# Substitutions in a minibinder against a pyridoxamine 5'-phosphate oxidase family protein

The target is a pyridoxamine 5'-phosphate oxidase family protein from Puniceicoccales.

Target sequence: MSKLSEEVLTAVEKTIPMGVATADVQGRPNLVYVSLIKAIDSDTLVVGDCAFSKTKANLAENPVMSALVMNPDTKRAFQIKCRAEEVTEGERFESVAAWAQSLWPNVPLRAAYYLHVEEVFAGAERIA

Starting binder: SESELFTLDDTREFLENNFGVDADDLDAVKAKLRPLLYALTGISPDDPDRELRLVFEPTEEGVRITLFVRDLNQ

Backbone model:
């Protein structure tokens, strides 16, 4: 079953920059804005790492990320909870790197994170 | 210690089409792009561990942006 409805996919597309949260194994949160993020299908996002520091450290020991998005048409906000997979080479990496450069020429990418969606919330309600 | 992350060479056309800013109005370019460049790198303006420094330079074709990072923890 697809995790990302059309309404949520639109929210992902329209929420740039996007707030994303990670945490260490003690649960200390880190929250940053990112701009190199998109949905690649109804179950997966990708985010590009140009200069992550605490986010990268958190993902290495606790590979989870939450993203907060808003659909500007419906005015509804969603939290997307993902498990992250780091990709640093190969066709999956090169695909994300090429996409990043189509948005901002010459931007270098250190890694791509494939964000596998596990849960989606609309406020307190789990919708996927 | 400070190191260069990377450099972006943005043309007038790119700046206008993607951000609606005039490359000859450097203050407008800085104001528009600064928050986006923090978001591009994922570095927070108030990050206690790292300082991002942005250098904007006019070029014949538009604006060159050099990004530097300084590690605040030694």
């Amino acid at each position: 079953m697809s995790k990302l409805s059309e309404e949520v996919l639109t929210a992902v597309e329209k929420t740039i920059p996007m707030g994303v949260a990670t945490a260490d194994v003690q649960g200390r949160p880190n929250l940053v804005y990112v701009s190199l993020i998109k949905a690649i299908d109804s179950d997966t996002l990708v985010v590009g790492d140009c200069a992550f520091s605490k986010t990268k450290a958190n993902l290495a020991e606790n590979p989870v990320m939450s993203a907060l998005v808003m659909n500007p048409d419906t005015k509804r906000a969603f939290q997307i909870k993902c498990r992250a997979e780091e990709v640093t080479e190969g066709e999956r990496f090169e695909s994300v790197a090429a996409w990043a450069q189509s948005l901002w020429p010459n931007v270098p990418l250190r890694a791509a994170y494939y964000l596998h969606v596990e849960e989606v919330f609309a406020g307190a309600e789990r919708i996927a | 210690s400070e190191s260069e992350l990377f450099t972006l060479d943005d043309t007038r056309e790119f700046l206008e089409n993607n951000f609606g800013v005039d490359a000859d109005d450097l203050d407008a370019v800085k104001a528009k792009l600064r928050p986006l460049l923090y978001a591009l790198t994922g570095i927070s303006p108030d990050d206690p561990d790292r300082e991002l420094r942005l250098v904007f330079e006019p070029t014949e074709e538009g604006v060159r942006i050099t990004l530097f990072v300084r590690d605040l923890n030694q």

Every structure and binding outcome here is computed, and none has been measured.

1. Phe14, in the binder's first helix, lies against the target's Trp104 and Pro105. What does F14V do to the starting design?

Prediction: The candidate ranks higher and becomes the parent, the design on which further substitutions are made. Val14 keeps only Pro105, and the binder gives up Asp10's hydrogen bond to Trp104 and Ala39's contact with Pro17. In exchange, its Asn18 hydrogen-bonds to the backbone of target Ser102 and Leu103, and its Leu36 backbone to target Ser35. The smaller side chain may let the helix settle closer.

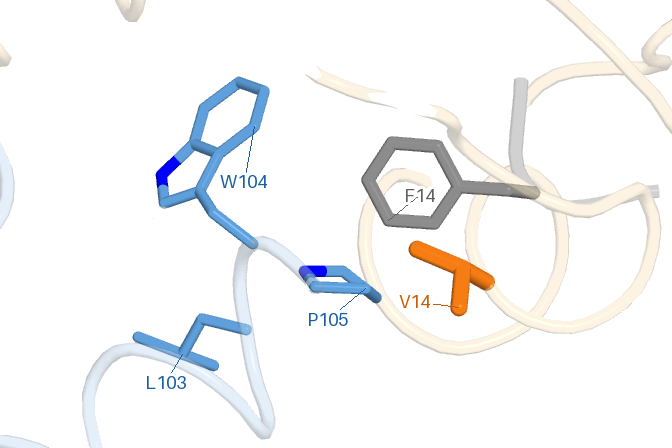
F14V is shown near target Leu103, Trp104 and Pro105, with the old side chain gray, the new one orange and the target blue. Here and below, any dashes link polar atoms that lie close in one sampled model; the text goes by what most predictions agree on, which may be fewer bonds.

2. Ile43 sits in a binder loop and has no lasting contact with the target. How does I43S fare?

Prediction: Binding is expected to diminish, so the parent stays. Ser43 only grazes target Val32 and Tyr33. Binder Asp10 regains its bond to Trp104 and Asp49 meets Lys54, but Phe6 and Leu40 leave target Cys50, and Ala39 loses its backbone bond to Ser35. In this parent, the loop change seems to unsettle neighbouring contacts.

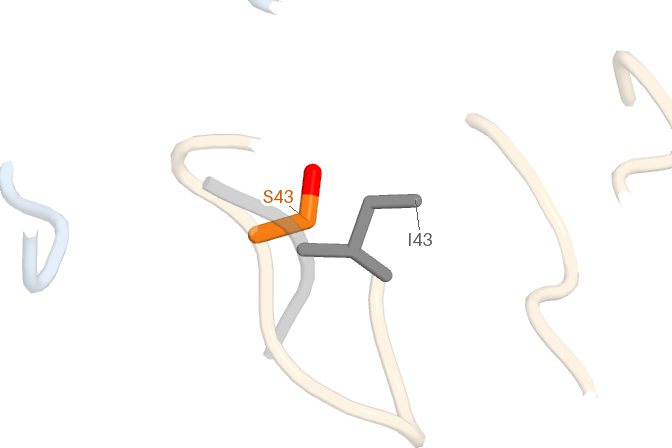
I43S is shown, with no target residue near enough to draw.

3. Gly42, in the same binder loop, brushes target Val32 and Tyr33. What follows from G42A?

Prediction: This is a large predicted loss, with no reliable placement of the binder. There may be no room for even a methyl group, or the loop may need a backbone shape that glycine adopts most easily.

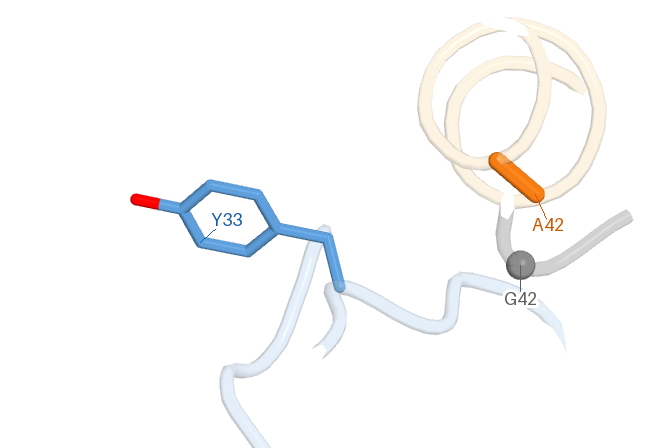
G42A is laid onto the parent's pose beside target Tyr33.

4. Asp9, in the binder's first strand, lightly touches target Asn106. Leu40, in its second helix, rests against target Leu36, Cys50, Trp104 and Val107 and bonds through its backbone to Ser35. What happens with D9N and L40F together?

Prediction: The candidate ranks far lower, and its binding position is uncertain. An aromatic ring could crowd the hydrophobic pocket that holds leucine, though the effect of D9N cannot be separated out.

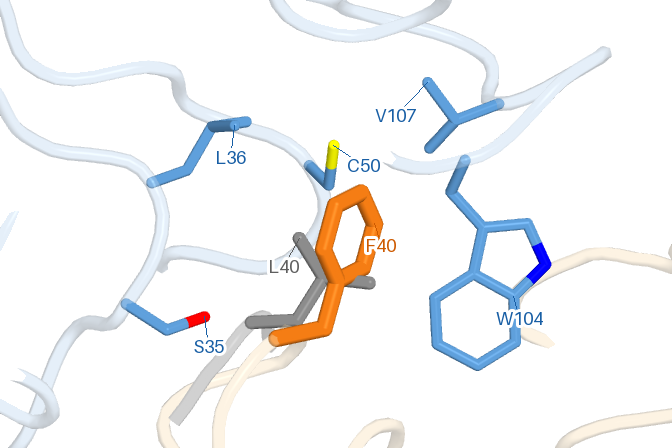
L40F is shown among target Ser35, Leu36, Cys50, Trp104 and Val107.

5. Leu33, in the binder's second helix, touches target Trp104. How does L33M compare?

Prediction: Predicted binding is reduced. Met33 still reaches Trp104, so the contacts do not explain the difference. Methionine's more flexible chain may cost more to hold in place.

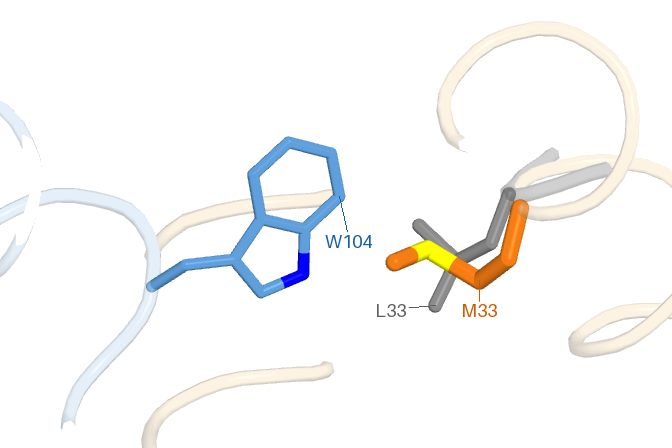
L33M is shown beside target Trp104.

6. The binder's Leu8, in the first strand, lies against target Trp104 and Val107. Its Ala39, in the second helix, touches Tyr33, Val34 and Ser35, sharing a backbone hydrogen bond with Ser35. What is the effect of L8H with A39H?

Prediction: The pair is predicted to destabilize the complex greatly, and no dependable pose emerges. Either substitution could be responsible: one brings a polar ring to a hydrophobic patch, and the other adds bulk where the backbones meet.

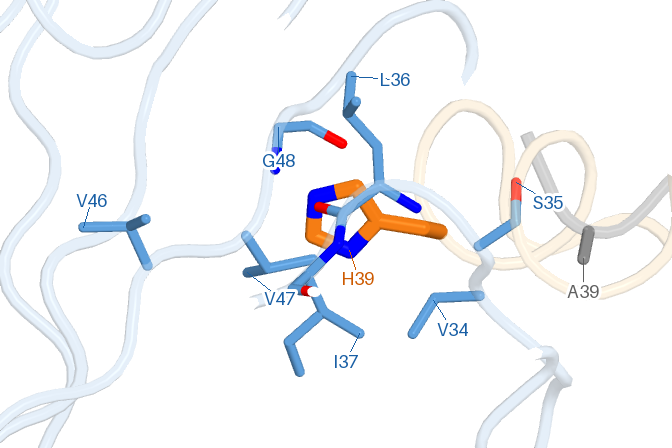
A39H is laid onto the parent's pose near target Val34, Ser35, Leu36, Ile37, Val46, Val47 and Gly48.

7. Thr41, at the end of the binder's second helix, contacts target Ala51. What does T41A do?

Prediction: The candidate ranks far lower and cannot be placed with confidence. Alanine lacks threonine's branch and hydroxyl, which may be needed to fit against Ala51 or to shape the end of the helix.

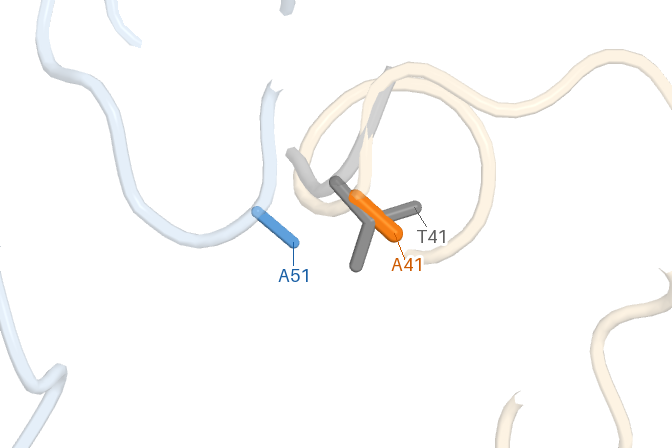
T41A is shown next to target Ala51.

8. Binder Asp10, in the first strand, skims target Trp104 and Pro105, while Asn18, in the first helix, bonds to the backbone of Ser102 and Leu103. How do D10F and N18W fare together?

Prediction: A large predicted loss follows, leaving the pose unresolved. Tryptophan is unlikely to reproduce the hydrogen bonds of asparagine's amide, and either new ring could crowd this edge. Their separate effects are unknown.

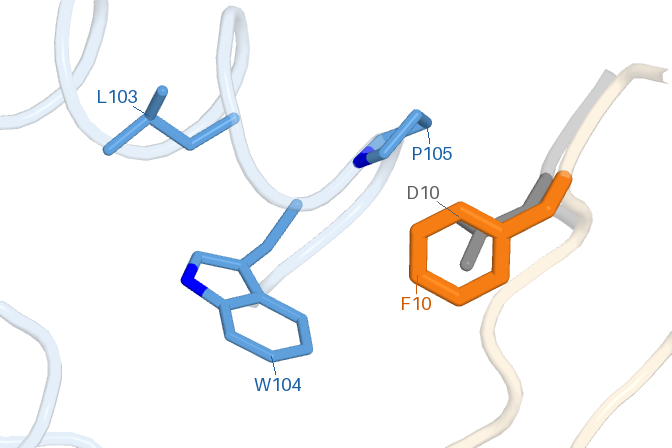
D10F is shown near target Leu103, Trp104 and Pro105.

9. Binder Ala39 lies against target Tyr33, Val34 and Ser35, with a backbone bond to Ser35. Neither Ile43 in the loop nor Leu54 in the second strand holds a target contact. What comes of combining A39G, I43S and L54F?

Prediction: The combination is predicted to boost binding and becomes the parent. Gly39 keeps the bond to Ser35, although Leu40 loses its own. Ser43 now pairs backbone to backbone with target Tyr33, and binder Ser44 rests against that residue. Phe54 stays out of contact. Since I43S alone ranked lower, its effect appears to depend on context; perhaps removing the methyl at 39 lets the loop approach.

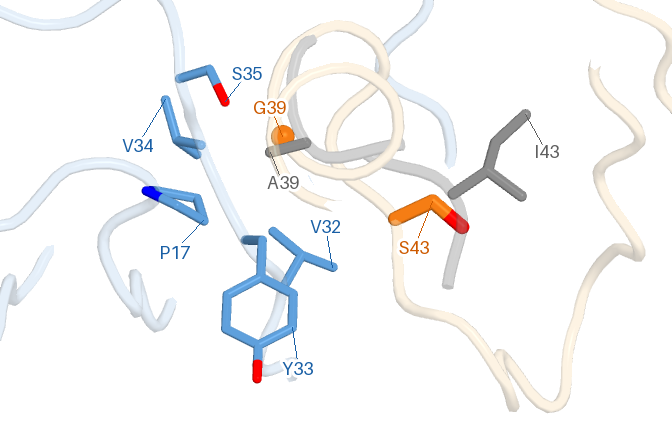
A39G and I43S are shown with target Pro17, Val32, Tyr33, Val34 and Ser35.

10. Binder Leu40 sits among target Leu36, Cys50, Trp104 and Val107. What does L40M change?

Prediction: Predicted binding is sharply reduced. Met40 touches the same residues, but binder Ser43 and Ser44 lose their hold on Tyr33. Leucine's branched shape may seat the helix so that the following loop lines up, a reading that also fits the earlier candidate containing L40F.

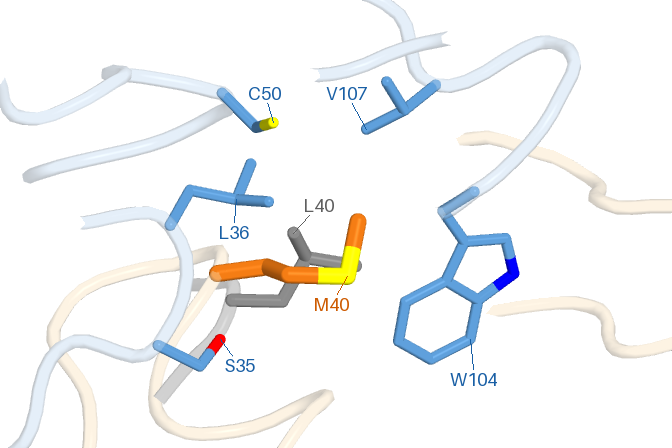
L40M is shown among target Ser35, Leu36, Cys50, Trp104 and Val107.

11. Arg50, in the binder's second strand, hydrogen-bonds to the backbone of target Ala51 and lies along Ser53. How does R50H fare?

Prediction: It ranks far lower. His50 makes only a glancing contact with Ser53, and the bond to Ala51 is gone. Binder Asp49 gains contact with Lys54 while Ser44 leaves Tyr33. Histidine probably lacks the reach to replace arginine as a hydrogen-bond donor here.

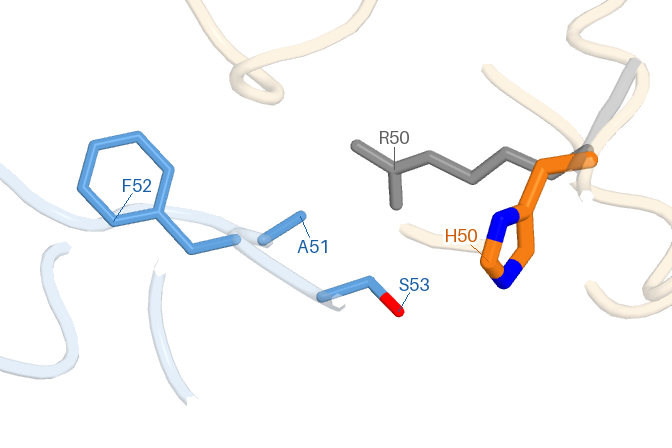
R50H is shown beside target Ala51, Phe52 and Ser53.

12. Pro35, in the binder's second helix, just reaches target Pro17 and Ser35. What is the result of P35I?

Prediction: The substitution is predicted to destabilize the complex considerably. Ile35 makes fuller contact with Pro17 and binder Asp49 meets Lys54, but Ser44 loses Tyr33. Proline may set a local helix geometry that matters more than the added hydrophobic contact.

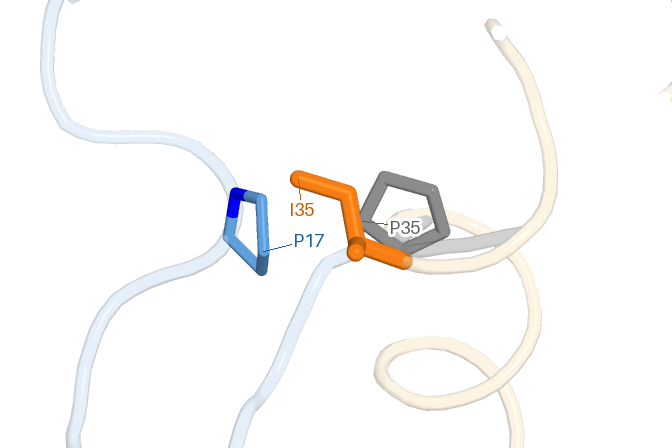
P35I is shown next to target Pro17.

13. Binder Asp10 lies at the fringe of target Trp104 and Pro105, and Asp46, in the loop, makes no persistent target contact. What do D10L and D46F do together?

Prediction: They give a large predicted gain, and this candidate becomes the parent. The contacts do not account for it: Leu10 still only skims Trp104 and Pro105, and Phe46 does not engage the target. Removing charge beside a hydrophobic patch or steadying the binder's fold might contribute, but neither substitution can be credited alone.

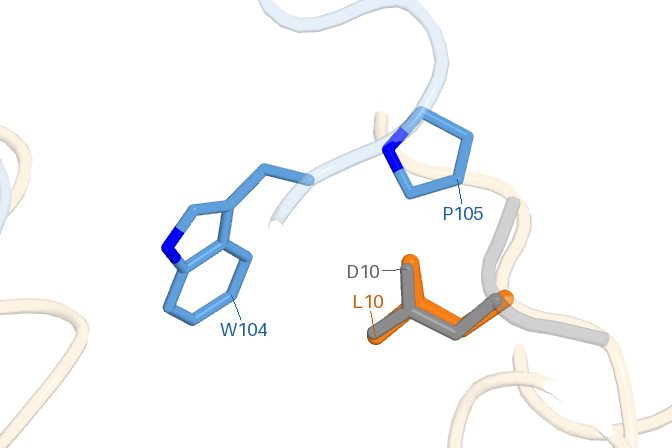
D10L is shown near target Trp104 and Pro105.

14. Binder Ser43 shares a backbone hydrogen bond with target Tyr33. What happens when S43I restores the original residue?

Prediction: The candidate ranks lower. Ile43 loses that bond and merely brushes Ala51, and binder Ser44 leaves Tyr33. Binder Arg50 trades its Ala51 bond and Ser53 packing for a hydrogen bond to Ser53, Thr41 pairs with the Phe52 backbone, and Asp47 forms a salt bridge with Lys54. These new contacts apparently do not compensate. Serine is favored in this parent, unlike the one in candidate 2.

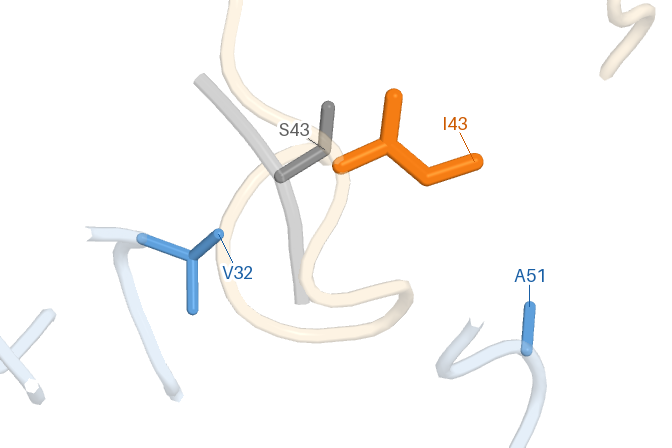
S43I is shown with target Val32 and Ala51.

15. Binder Val14 rests against target Pro105. How does V14L compare?

Prediction: Leucine is predicted to diminish binding. It keeps the Pro105 contact, so the contacts offer no clear cause. Valine has now outranked both phenylalanine and leucine, which suggests that a compact side chain fits best.

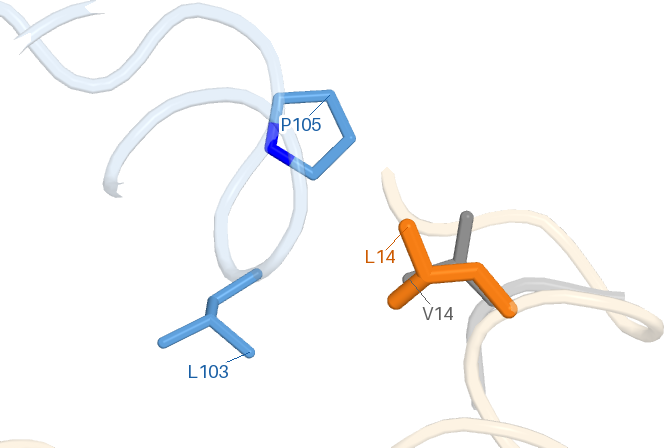
V14L is shown near target Leu103 and Pro105.

16. Phe6, in the binder's first strand, contacts target Cys50 and Pro108. In the loop, Gly42 lies close to Val32, Tyr33, Phe52 and Thr55, and Pro45 rests on Tyr33. What follows from F6E, G42L and P45Y?

Prediction: The candidate ranks far lower, with no trustworthy pose. G42L is a plausible cause, since even alanine there gave a large predicted loss. A charge at the hydrophobic site of Phe6, or a loop loosened by losing proline, could also contribute.

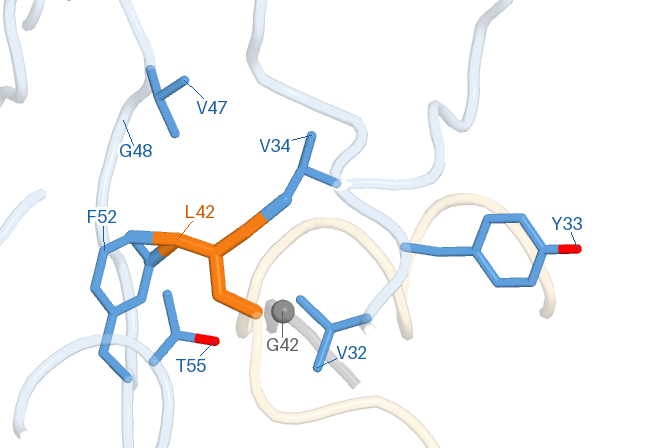
G42L is shown among target Val32, Tyr33, Val34, Val47, Gly48, Phe52 and Thr55.

17. Leu5, in the binder's first strand, touches target Ala51. The binder's Leu36, in the second helix, contacts Ile16 and Trp104 and bonds through its backbone to Ser35. What is the effect of L5A with L36R?

Prediction: Predicted binding is greatly reduced. Ala5 no longer holds Ala51, and Arg36 keeps Ser35 and Trp104 but loses Ile16. Both substitutions remove hydrophobic contact, and arginine brings charge to a nonpolar surface, so either may be responsible.

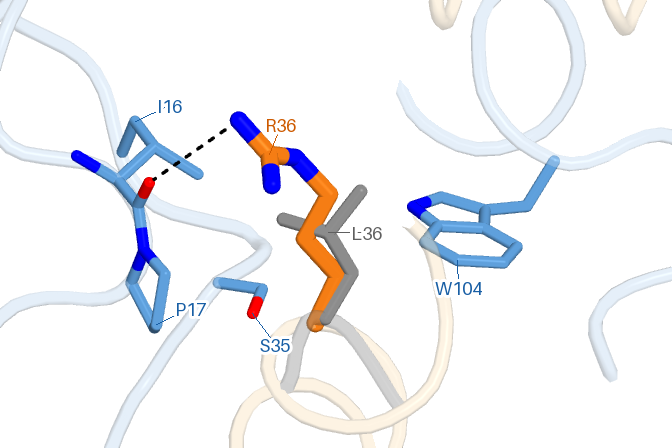
L36R is shown with target Ile16, Pro17, Ser35 and Trp104.

18. Binder Phe6 lies against target Cys50 and Pro108. What does the hydroxyl added by F6Y do?

Prediction: The result is a predicted loss. Tyr6 retains Pro108 but not Cys50. The polar hydroxyl may displace the ring from a site better suited to a wholly nonpolar group.

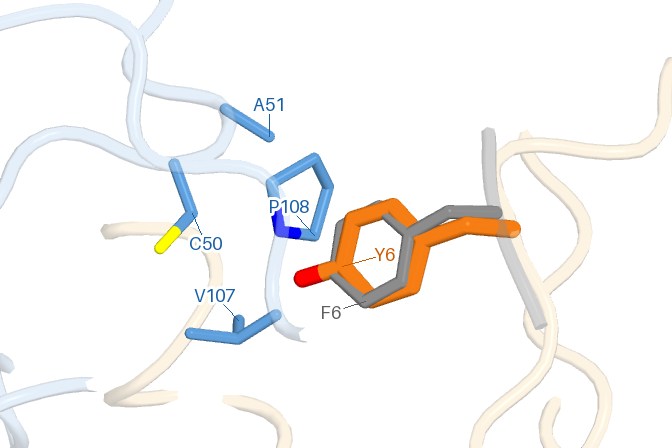
F6Y is shown with target Cys50, Ala51, Val107 and Pro108.

19. Binder Gly39 pairs with the backbone of target Ser35, while Arg50 bonds to the Ala51 backbone and contacts Ser53. How do G39Y and R50K fare together?

Prediction: The pair ranks far lower. Tyr39 keeps the backbone bond and adds contact with Pro17, Tyr33 and Ser35, but Lys50 holds nothing on the target. Binder Asn18 also loses its bonds to Ser102 and Leu103, and binder Leu36 leaves Ile16. The ring may wedge the helices away, and lysine may be a poor stand-in for arginine; their shares cannot be separated.

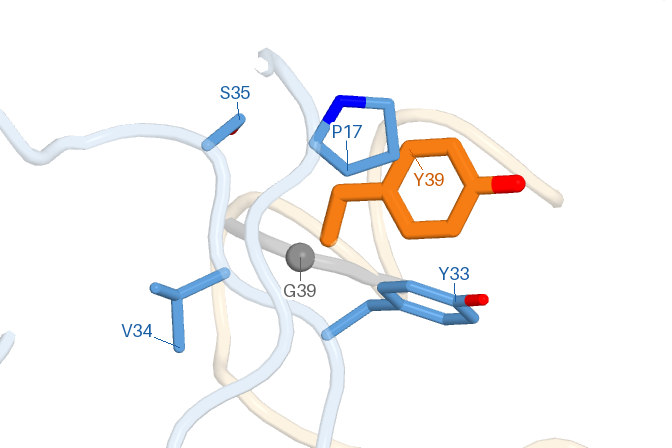
G39Y is shown with target Pro17, Tyr33, Val34 and Ser35.

The best design is candidate 13, which carries D10L, F14V, A39G, I43S, D46F and L54F. It ranks far higher than the starting design, and its interface is predicted with confidence.

Final binder: SESELFTLDLTREVLENNFGVDADDLDAVKAKLRPLLYGLTGSSPFDPDRELRFVFEPTEEGVRITLFVRDLNQ

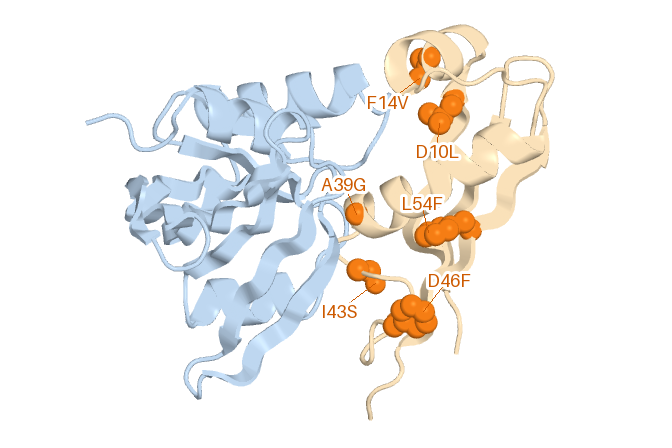
The final complex is shown with the target pale blue, the binder pale orange and the side chains that differ from the start as orange spheres.

The predictions favor a binder that covers the target's hydrophobic patch around Trp104 with nonpolar side chains, here Leu8, Phe19, Leu36, Leu37 and Leu40. Shape counts as well, with leucine preferred over methionine at binder positions 33 and 40. Nearby, they favor phenylalanine at 6 against target Cys50 and Pro108, and compact valine at 14 against Pro105.

Along target Tyr33 to Ser35, the favored arrangement is close backbone pairing through small binder residues: glycine at 42, and serine at 43 in the company of Gly39. Pro35 and Thr41 are best kept, as is Arg50 for its bond to the target's Ala51 backbone. The best design also uses Asn18 to bond to the backbone of target Ser102 and Leu103, Leu5 to cover Ala51, and Asp49 to form a salt bridge with Lys54. Leu10 and Phe46 are favored as a pair, for reasons the contacts leave open.

The predictions argue against a side chain at binder position 42, a replacement for Leu40 or Arg50, and a hydroxyl on Phe6. Bulk at 39 and polar or charged groups at 6, 8 or 36 also look unfavorable, although histidine, tyrosine, glutamate and arginine substitutions behind that advice were, apart from F6Y, tested only in combinations.